Nanobody design against the Anatolevirus minor tail protein

Target, the Anatolevirus minor tail protein (possibly one domain of it): MTISAKPAIIFADIVLSVGRETRIGFRLFDRERTPIDVSGARASITVTDRHKALLLTAEGVAQDNTVMFFLESPQTVPDVGEYVATIDQNPFNQPRVAQGLVRFDRTATR

Starting nanobody, numbered sequentially along the chain: QVQLQESGGGLVQAGGSLRLSCAASGNISSLYTMGWYRQAPGKEREFVAAISEGGDTYYADSVKGRFTISRDNAKNTVYLQMNSLKPEDTAVYYCASLSRGYWGQGTQVTVSS

This is the structural model for those sequences.
Amino acid sequence: MTISAKPAIIFADIVLSVGRETRIGFRLFDRERTPIDVSGARASITVTDRHKALLLTAEGVAQDNTVMFFLESPQTVPDVGEYVATIDQNPFNQPRVAQGLVRFDRTATR
Amino acid sequence: QVQLQESGGGLVQAGGSLRLSCAASGNISSLYTMGWYRQAPGKEREFVAAISEGGDTYYADSVKGRFTISRDNAKNTVYLQMNSLKPEDTAVYYCASLSRGYWGQGTQVTVSS
């Protein structure tokens, strides 16, 4: 599978539930608002604290113009982290598709 | 530590069927979403199918209608029923815990014409 256009990076914050799985999805478009078919691409996400210490990493599901991640937050986390999501066609082309802050939700109201 | 062990691969004629199994063992509190990926020689690993803890299923377009993913939570086992196999399905098939990042060692599936 070859991605013919560079995805416009999504700048969005996400919320992960501590102690259970959260599903996070991104719909990908180029800079001209055309959906990008990412079927067959390897998708990955990395979540760190503000000092770049790794909190979790996961591989996702890339299908049509969507990348979807299923993330389990560790029990011990900061109040806020950061994430980067990438797609990987080969070792030389791993564009970022989304990035932002991560808030970790520990409240019983969830 | 969680270990994932695939089984059920082998050589099969085009049009045939195989059933892959993925048994999870170790320190298991919940596996959440589990899935299958495959990698053919010289290609990147690609998504095949996934199943959530609640039973929701996801399939790559290339296998939709031919493959069925299922799970048996009492046995901590995920299955991939592969019907109407094509030579293009030839690959090493990997079981994965998507949310925890655990991967099996893979099982070879070879579909001959």
């Amino acid at each position: 599978m070859t991605i013919s256009a560079k995805p416009a990076i999504i700048f969005a914050d996400i919320v992960l539930s501590v102690g259970r799985e959260t599903r996070i999805g991104f719909r990908l478009f180029d800079r001209e608002r055309t959906p990008i078919d990412v079927s067959g691409a390897r998708a990955s996400i990395t979540v760190t604290d503000r000092h770049k210490a790794l909190l979790l990493t996961a591989e996702g599901v890339a299908q049509d113009n969507t990348v979807m991640f299923f993330l389990e937050s560790p029990q011990t986390v900061p109040d806020v982290g950061e994430y980067v999501a990438t797609i990987d066609q080969n070792p030389f082309n791993q564009p970022r598709v989304a990035q932002g802050l991560v808030r970790f939700d520990r409240t019983a109201t969830r | 530590q969680v270990q994932l062990q695939e089984s059920g691969g082998g050589l099969v004629q085009a049009g045939g069927s195989l059933r892959l199994s993925c048994a999870a063992s170790g320190n298991i509190s919940s596996l959440y979403t589990m899935g299958w990926y495959r990698q053919a020689p010289g290609k990147e690993r690609e998504f095949v199918a996934a199943i959530s803890e609640g039973g929701d299923t996801y399939y790559a377009d290339s296998v939709k209608g031919r493959f069925t993913i299922s799970r048996d939570n009492a046995k901590n086992t995920v299955y991939l029923q592969m019907n109407s196999l094509k030579p293009e399905d030839t690959a090493v098939y990997y079981c994965a815990s998507l949310s925890r990042g655990y991967w099996g060692q893979g099982t070879q599936v070879t579909v001959s014409s």

All structures and outcomes here were predicted computationally, and none was tested by experiment.

Round 1 swapped binder serine 99 to arginine, which was predicted to leave a much weaker binder. Ser99, in CDR3, had hydrogen-bonded to target Glu21 and nestled against Phe70 and Leu71. The variant could not be placed reliably, suggesting that a long side chain did not fit despite the acid nearby.

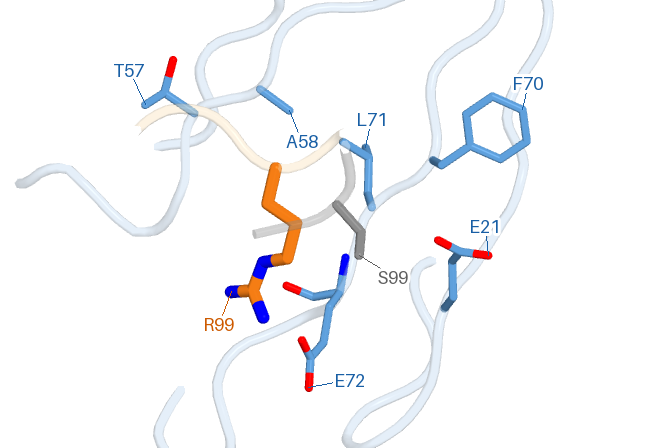
Serine 99 to arginine overlaid on the earlier pose, with the old side chain gray, the new one orange, and target residues including Glu21, Phe70 and Leu71 blue. In every panel, a dashed line is a polar contact in that particular model; the discussion ignores those that don't recur across predictions.

In round 2, changing CDR1 tyrosine 32 to methionine and threonine 33 to phenylalanine was expected to weaken the complex greatly. Tyr32 had hydrogen-bonded to the target's Gly19 backbone, and Thr33 to its Glu21. No dependable pose emerged. Phenylalanine cannot supply threonine's side-chain hydrogen bond, though either change could have been responsible.

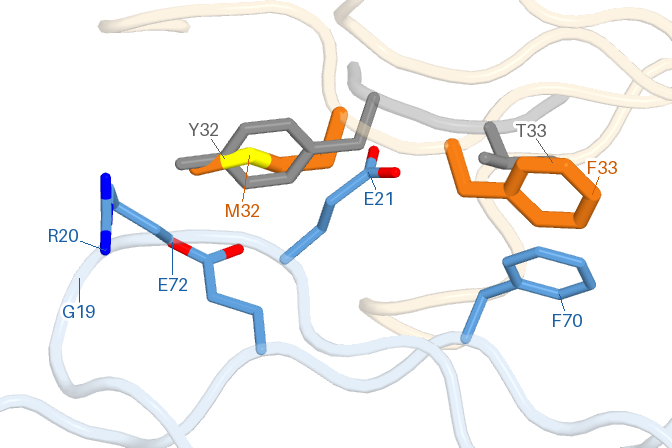
Tyrosine 32 to methionine and threonine 33 to phenylalanine, near target Gly19, Glu21 and Phe70.

Round 3 changed CDR2 tyrosine 58 to asparagine and tyrosine 59 to phenylalanine, plus CDR3 leucine 98 to phenylalanine, giving the target a far looser predicted partner. Tyr58 had hydrogen-bonded to target Arg23 and covered Met68 and Phe70. Binder Leu98 had also touched Phe70, while Tyr59 had bonded to target Gln63 through its backbone. The pose became uncertain, perhaps through disturbed packing around Phe70.

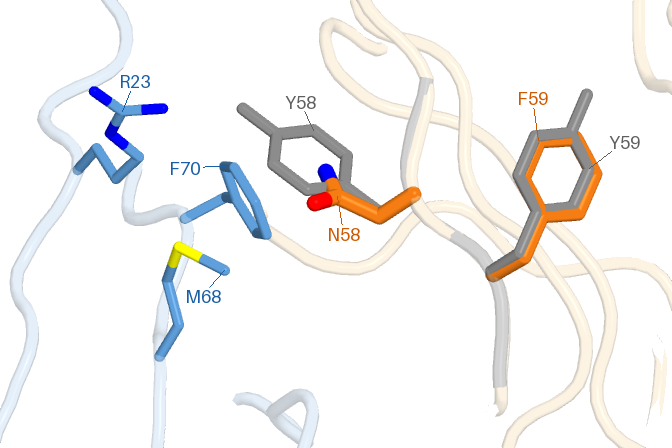
Tyrosine 58 to asparagine and tyrosine 59 to phenylalanine, overlaid on the earlier pose beside target Arg23, Met68 and Phe70.

Round 4 swapped binder tyrosine 32 to arginine and tyrosine 58 to arginine, leaving a much weaker modelled binder. No trustworthy placement was found. Arg58 would have put a positive charge beside target Arg23, a plausible but unisolated cause.

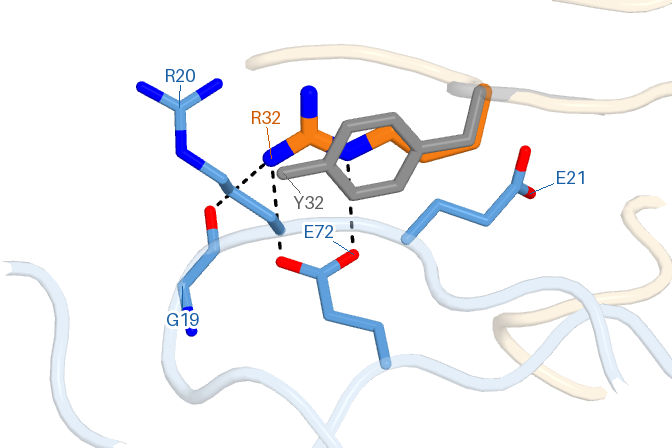
Tyrosine 32 to arginine, with target Gly19, Arg20, Glu21 and Glu72.

In round 5, binder leucine 98 to serine was expected to weaken the complex severely. Leu98 had rested against target Phe70, and this change alone left the pose unresolved. A small polar group probably could not replace that hydrophobic contact.

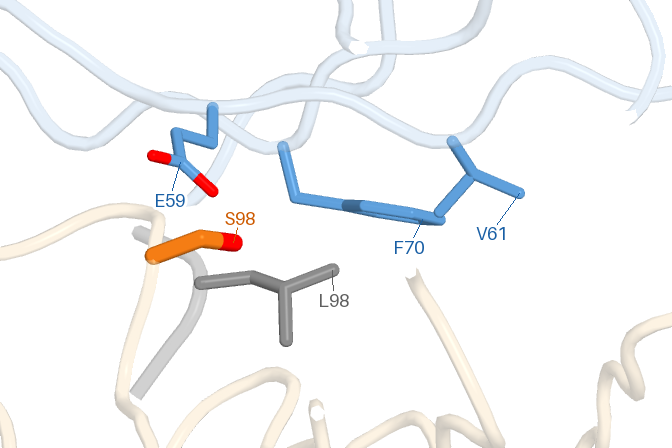
Leucine 98 to serine, with target Glu59, Val61 and Phe70.

With CDR3 leucine 98 to methionine and serine 99 to arginine, round 6 produced a far looser predicted partner. Both original residues had touched target Phe70, and no convincing complex formed. Arg99 had been damaging alone, so little could be learned about methionine.

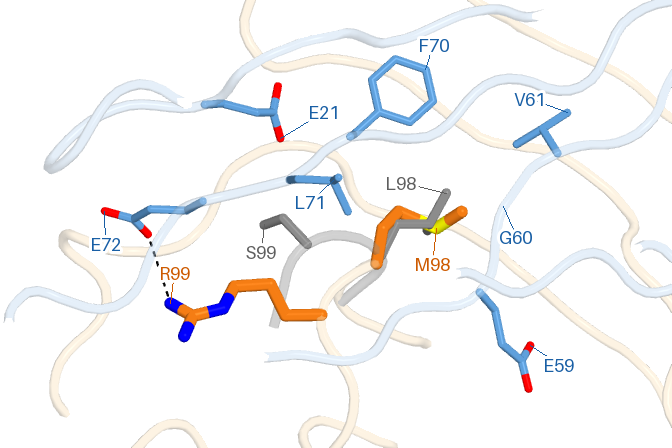
Serine 99 to arginine and leucine 98 to methionine, near target Glu21, Glu59 and Phe70.

Round 7 swapped binder tyrosine 58 to histidine and leucine 98 to isoleucine, and computed binding was much weaker. Although one position kept a ring and the other stayed hydrophobic, the docking became unreliable. The surface around target Met68 and Phe70 may have required particular shapes.

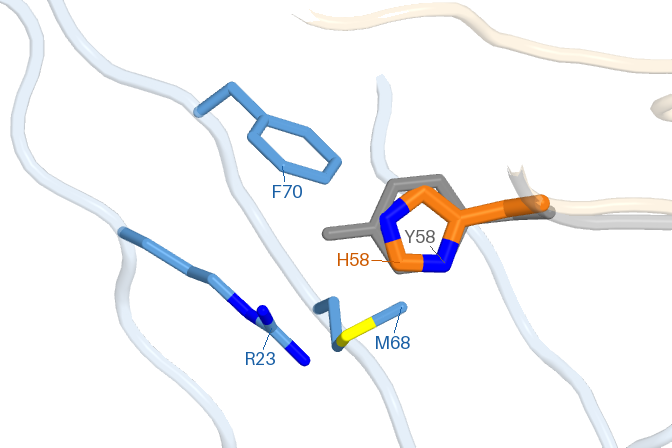
Tyrosine 58 to histidine, with target Arg23, Met68 and Phe70.

In round 8, binder serine 99 to phenylalanine was expected to weaken the complex sharply. Serine's place among target Glu21, Phe70 and Leu71 gave way to no clear arrangement. A neutral ring had now fared like arginine, pointing to size or the lost hydroxyl more than charge.

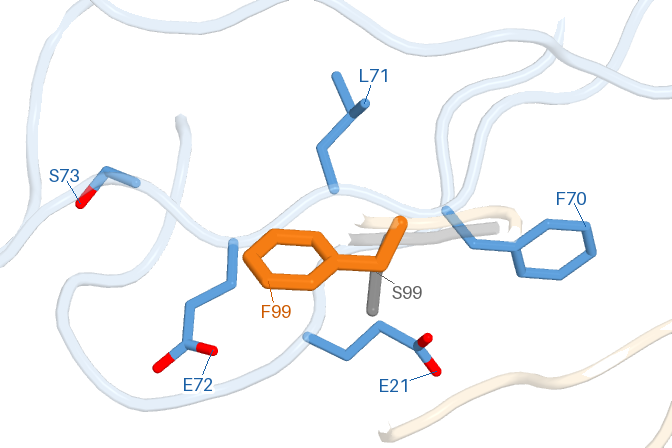
Serine 99 to phenylalanine, near target Glu21, Phe70 and Leu71.

Round 9 changed binder tyrosine 32 to phenylalanine and serine 99 to lysine, and the target was predicted to find it a far looser partner. The hydroxyls available to target Gly19 and Glu21 were gone, and the pose was doubtful. Crowding at position 99 again seemed likely.

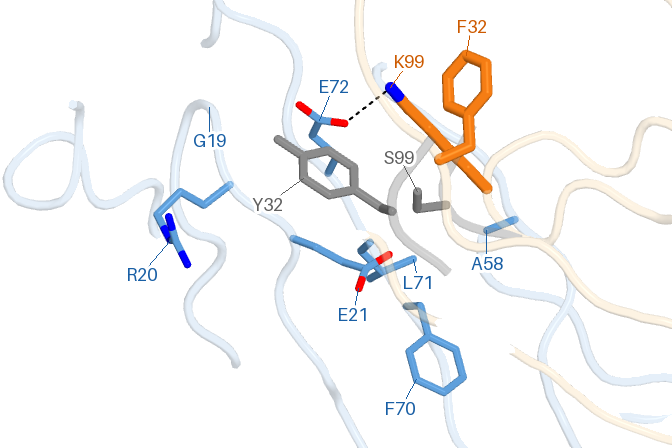
Serine 99 to lysine and tyrosine 32 to phenylalanine, near target Gly19, Glu21 and Phe70.

Round 10 swapped CDR1 serine 29 to arginine and tyrosine 32 to serine, leaving a stronger predicted binder. Ser29 had made no lasting contact, whereas Arg29 formed a salt bridge with target Glu72. Ser32 gave up tyrosine's contacts and only grazed target Glu21. Elsewhere, binder Ser99 gained a backbone-to-backbone hydrogen bond with target Phe70, and binder Glu53 came near the like-charged Glu21. The new bonds apparently outweighed the costs, and this became the working design.

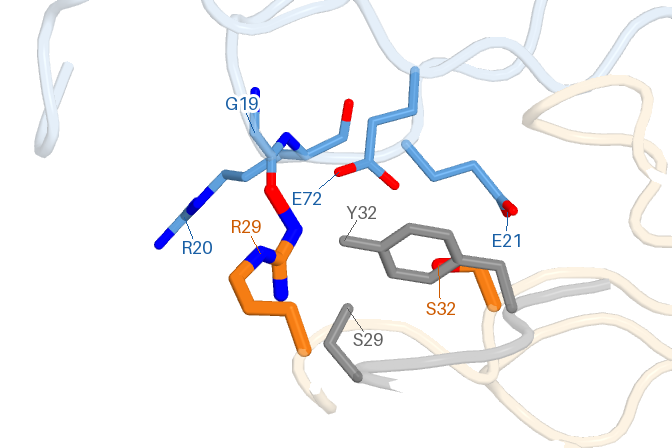
Tyrosine 32 to serine and serine 29 to arginine, with target Gly19, Arg20, Glu21 and Glu72.

In round 11, binder threonine 33 to serine, glutamate 53 to glycine and tyrosine 59 to phenylalanine were expected to weaken the complex. Ser33 and Phe59 kept their predecessors' contacts, Gly53 removed a CDR2 charge near target Glu21, and binder Ser52 met target Phe70. However, binder Arg100 lost its salt bridge to target Glu72, which may have contributed.

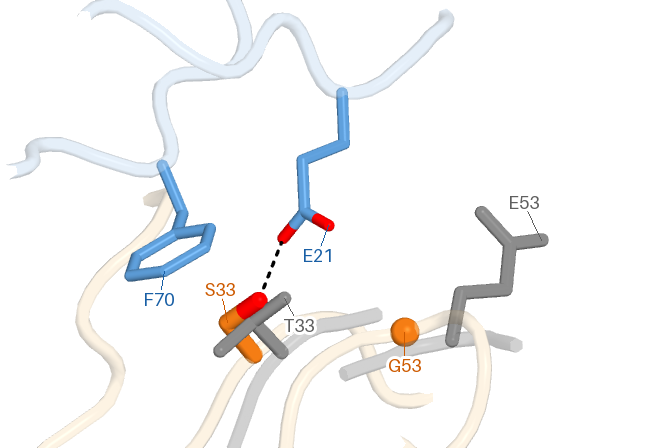
Threonine 33 to serine and glutamate 53 to glycine, with target Glu21 and Phe70.

Round 12 put just threonine 33 to serine and glutamate 53 to glycine into the working design, yielding a looser predicted partner. Ser33 still bonded to target Glu21, but binder Arg100 again lost its salt bridge. The decline therefore did not require the change at position 59.

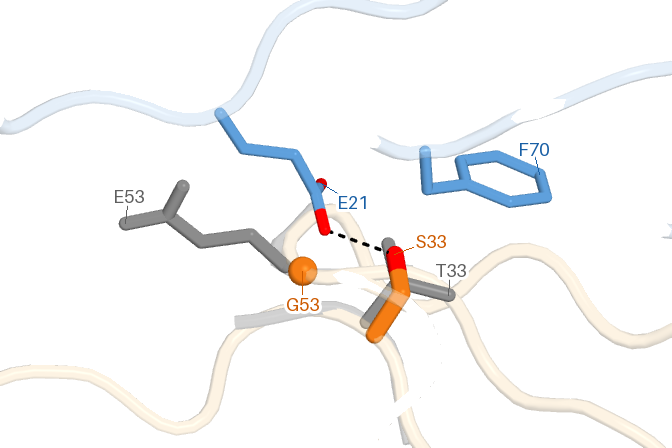
Threonine 33 to serine and glutamate 53 to glycine, beside target Glu21 and Phe70.

Round 13 swapped CDR1 leucine 31 to glycine, with CDR2 glutamate 53 to glycine and aspartate 56 to glutamate, leaving a stronger modelled binder. Glu56 made a salt bridge to target Arg23 that the shorter aspartate had not, while neither glycine held a target contact. Binder Ser99 left target Leu71, and binder Arg100 lost its salt bridge here too, so that bridge was dispensable. Longer reach and less repulsion near Glu21 may both have helped. All three changes entered the working design.

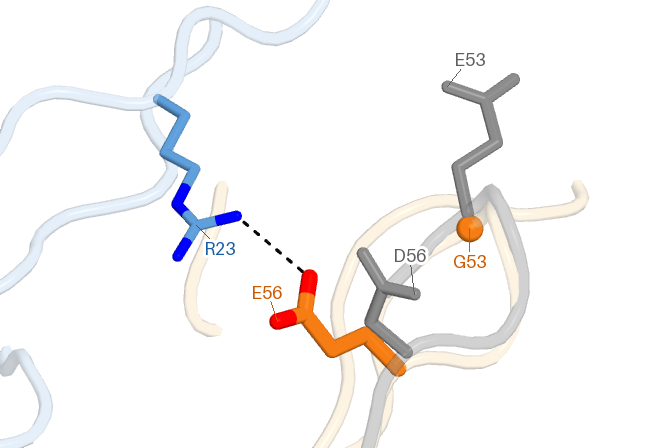
Aspartate 56 to glutamate and glutamate 53 to glycine, with target Arg23.

In round 14, binder tyrosine 58 to aspartate was expected to weaken the complex greatly. An acid might have paired with target Arg23, but no credible pose remained. This single change suggested that the ring's cover over target Met68 and Phe70 mattered more.

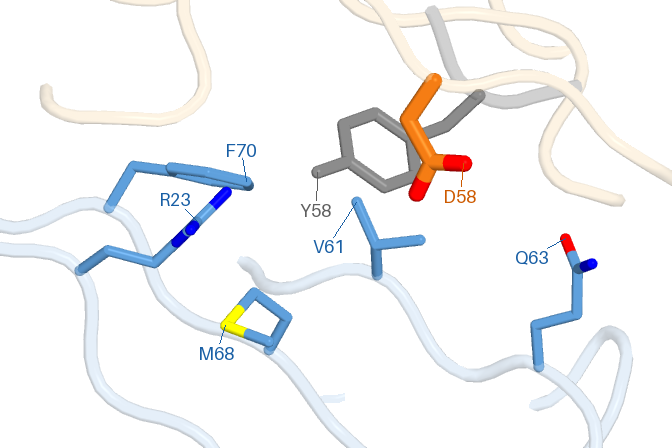
Tyrosine 58 to aspartate, near target Arg23, Met68 and Phe70.

Round 15 changed binder arginine 29 to histidine, tyrosine 59 to phenylalanine and leucine 98 to alanine, making a far looser predicted partner. Arg29 had engaged target Gly19 and Glu72, while Leu98 by now only brushed the target around Phe70. The variant had no settled placement, possibly owing to lost charge, lost hydrophobic bulk or both.

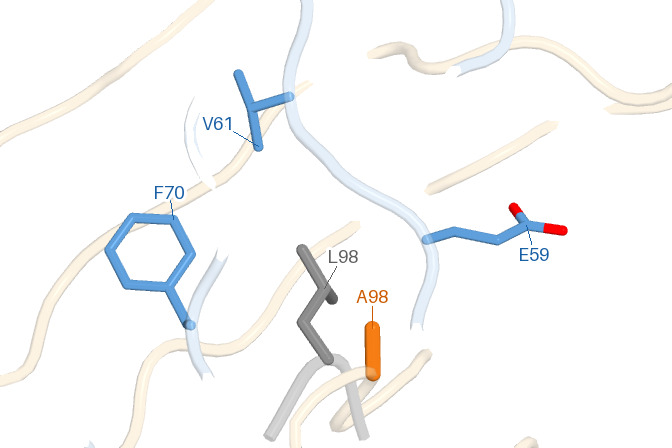
Leucine 98 to alanine, with target Glu59, Val61 and Phe70.

Round 16 swapped binder serine 32 to arginine, glutamate 56 to glycine and serine 99 to asparagine, leaving a weaker computed binder. Arg32 merely took over target Gly19 and Glu72 from binder Arg29, and Gly56 forfeited the bridge to target Arg23. Asn99 hydrogen-bonded to target Glu21 and Glu72 but lacked serine's backbone pairing with Phe70 and Glu72. The gains seemingly fell short of the losses.

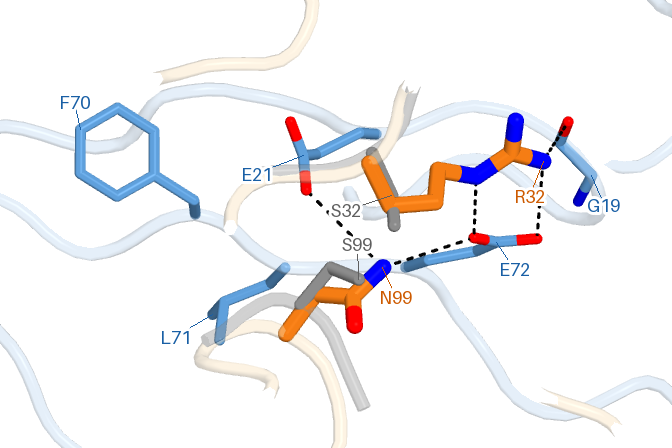
Serine 99 to asparagine and serine 32 to arginine, near target Gly19, Glu21, Phe70 and Glu72.

In round 17, binder threonine 33 to asparagine and glutamate 56 to serine were expected to weaken the complex severely. Thr33 had bonded to target Glu21, and Glu56 to target Arg23. The pose was now indeterminate, whereas it had survived losing Glu56 in round 16, which cast suspicion on Asn33.

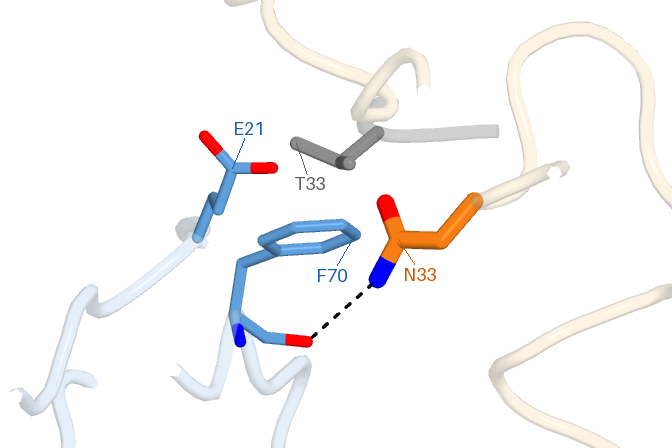
Threonine 33 to asparagine, with target Glu21 and Phe70.

Round 18 changed binder threonine 33 to serine alone, giving the target a tighter predicted partner. Ser33 kept the hydrogen bonding to target Glu21 and the contact with Phe70. Binder Ser52 settled against target Phe70, and binder Leu98 against target Glu59, although framework Glu44 and Arg45 lost salt bridges to target Arg42 and Glu59. The change was kept. Serine had accompanied declines in rounds 11 and 12, so its benefit probably depended on the surrounding sequence; the contacts did not clearly explain the difference.

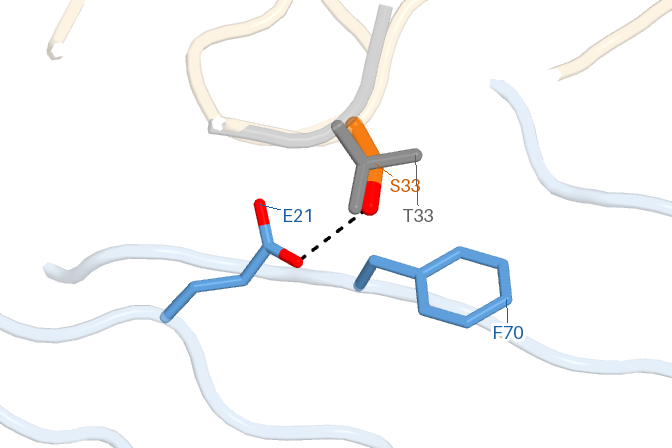
Threonine 33 to serine, with target Glu21 and Phe70.

The round 18 design was the best overall and was predicted to bind far better than the start. It carried serine 29 to arginine, leucine 31 to glycine, tyrosine 32 to serine, threonine 33 to serine, glutamate 53 to glycine and aspartate 56 to glutamate.

Final nanobody: QVQLQESGGGLVQAGGSLRLSCAASGNIRSGSSMGWYRQAPGKEREFVAAISGGGETYYADSVKGRFTISRDNAKNTVYLQMNSLKPEDTAVYYCASLSRGYWGQGTQVTVSS

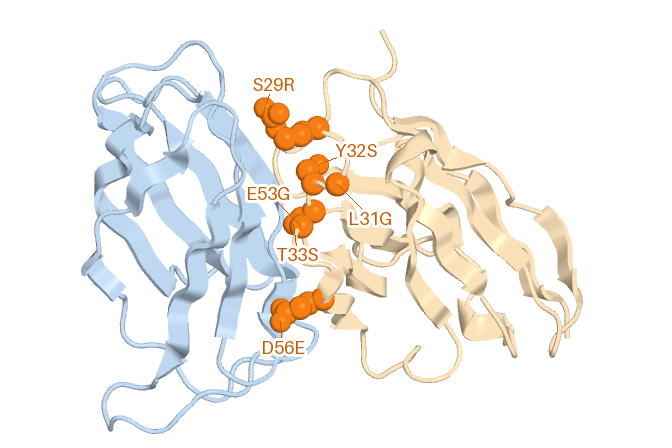
The final complex, with the target pale blue, the binder pale orange and side chains differing from the start as orange spheres.

Overall, the predictions favored a binder that covered the hydrophobic strand surface at target Val61, Met68 and Phe70 and matched the charges around it. Binder Tyr58 supplied the aromatic cover, helped by Phe47 and Ser52, while Leu98, Tyr37 and Trp103 lay against target Glu59. Small hydroxyl-bearing residues suited binder positions 33 and 99, the former bonding to target Glu21 and the latter pairing with the target backbone. Long charged side chains suited the edges, with binder Arg29 reaching target Glu72 and binder Glu56 reaching target Arg23, though neither was introduced alone. The predictions disfavored bulk at position 99, an acid at 58 and a small polar residue at 98. Less directly, from combined changes, they also argued against other replacements of Tyr58 or Leu98 and against residues larger than threonine at 33.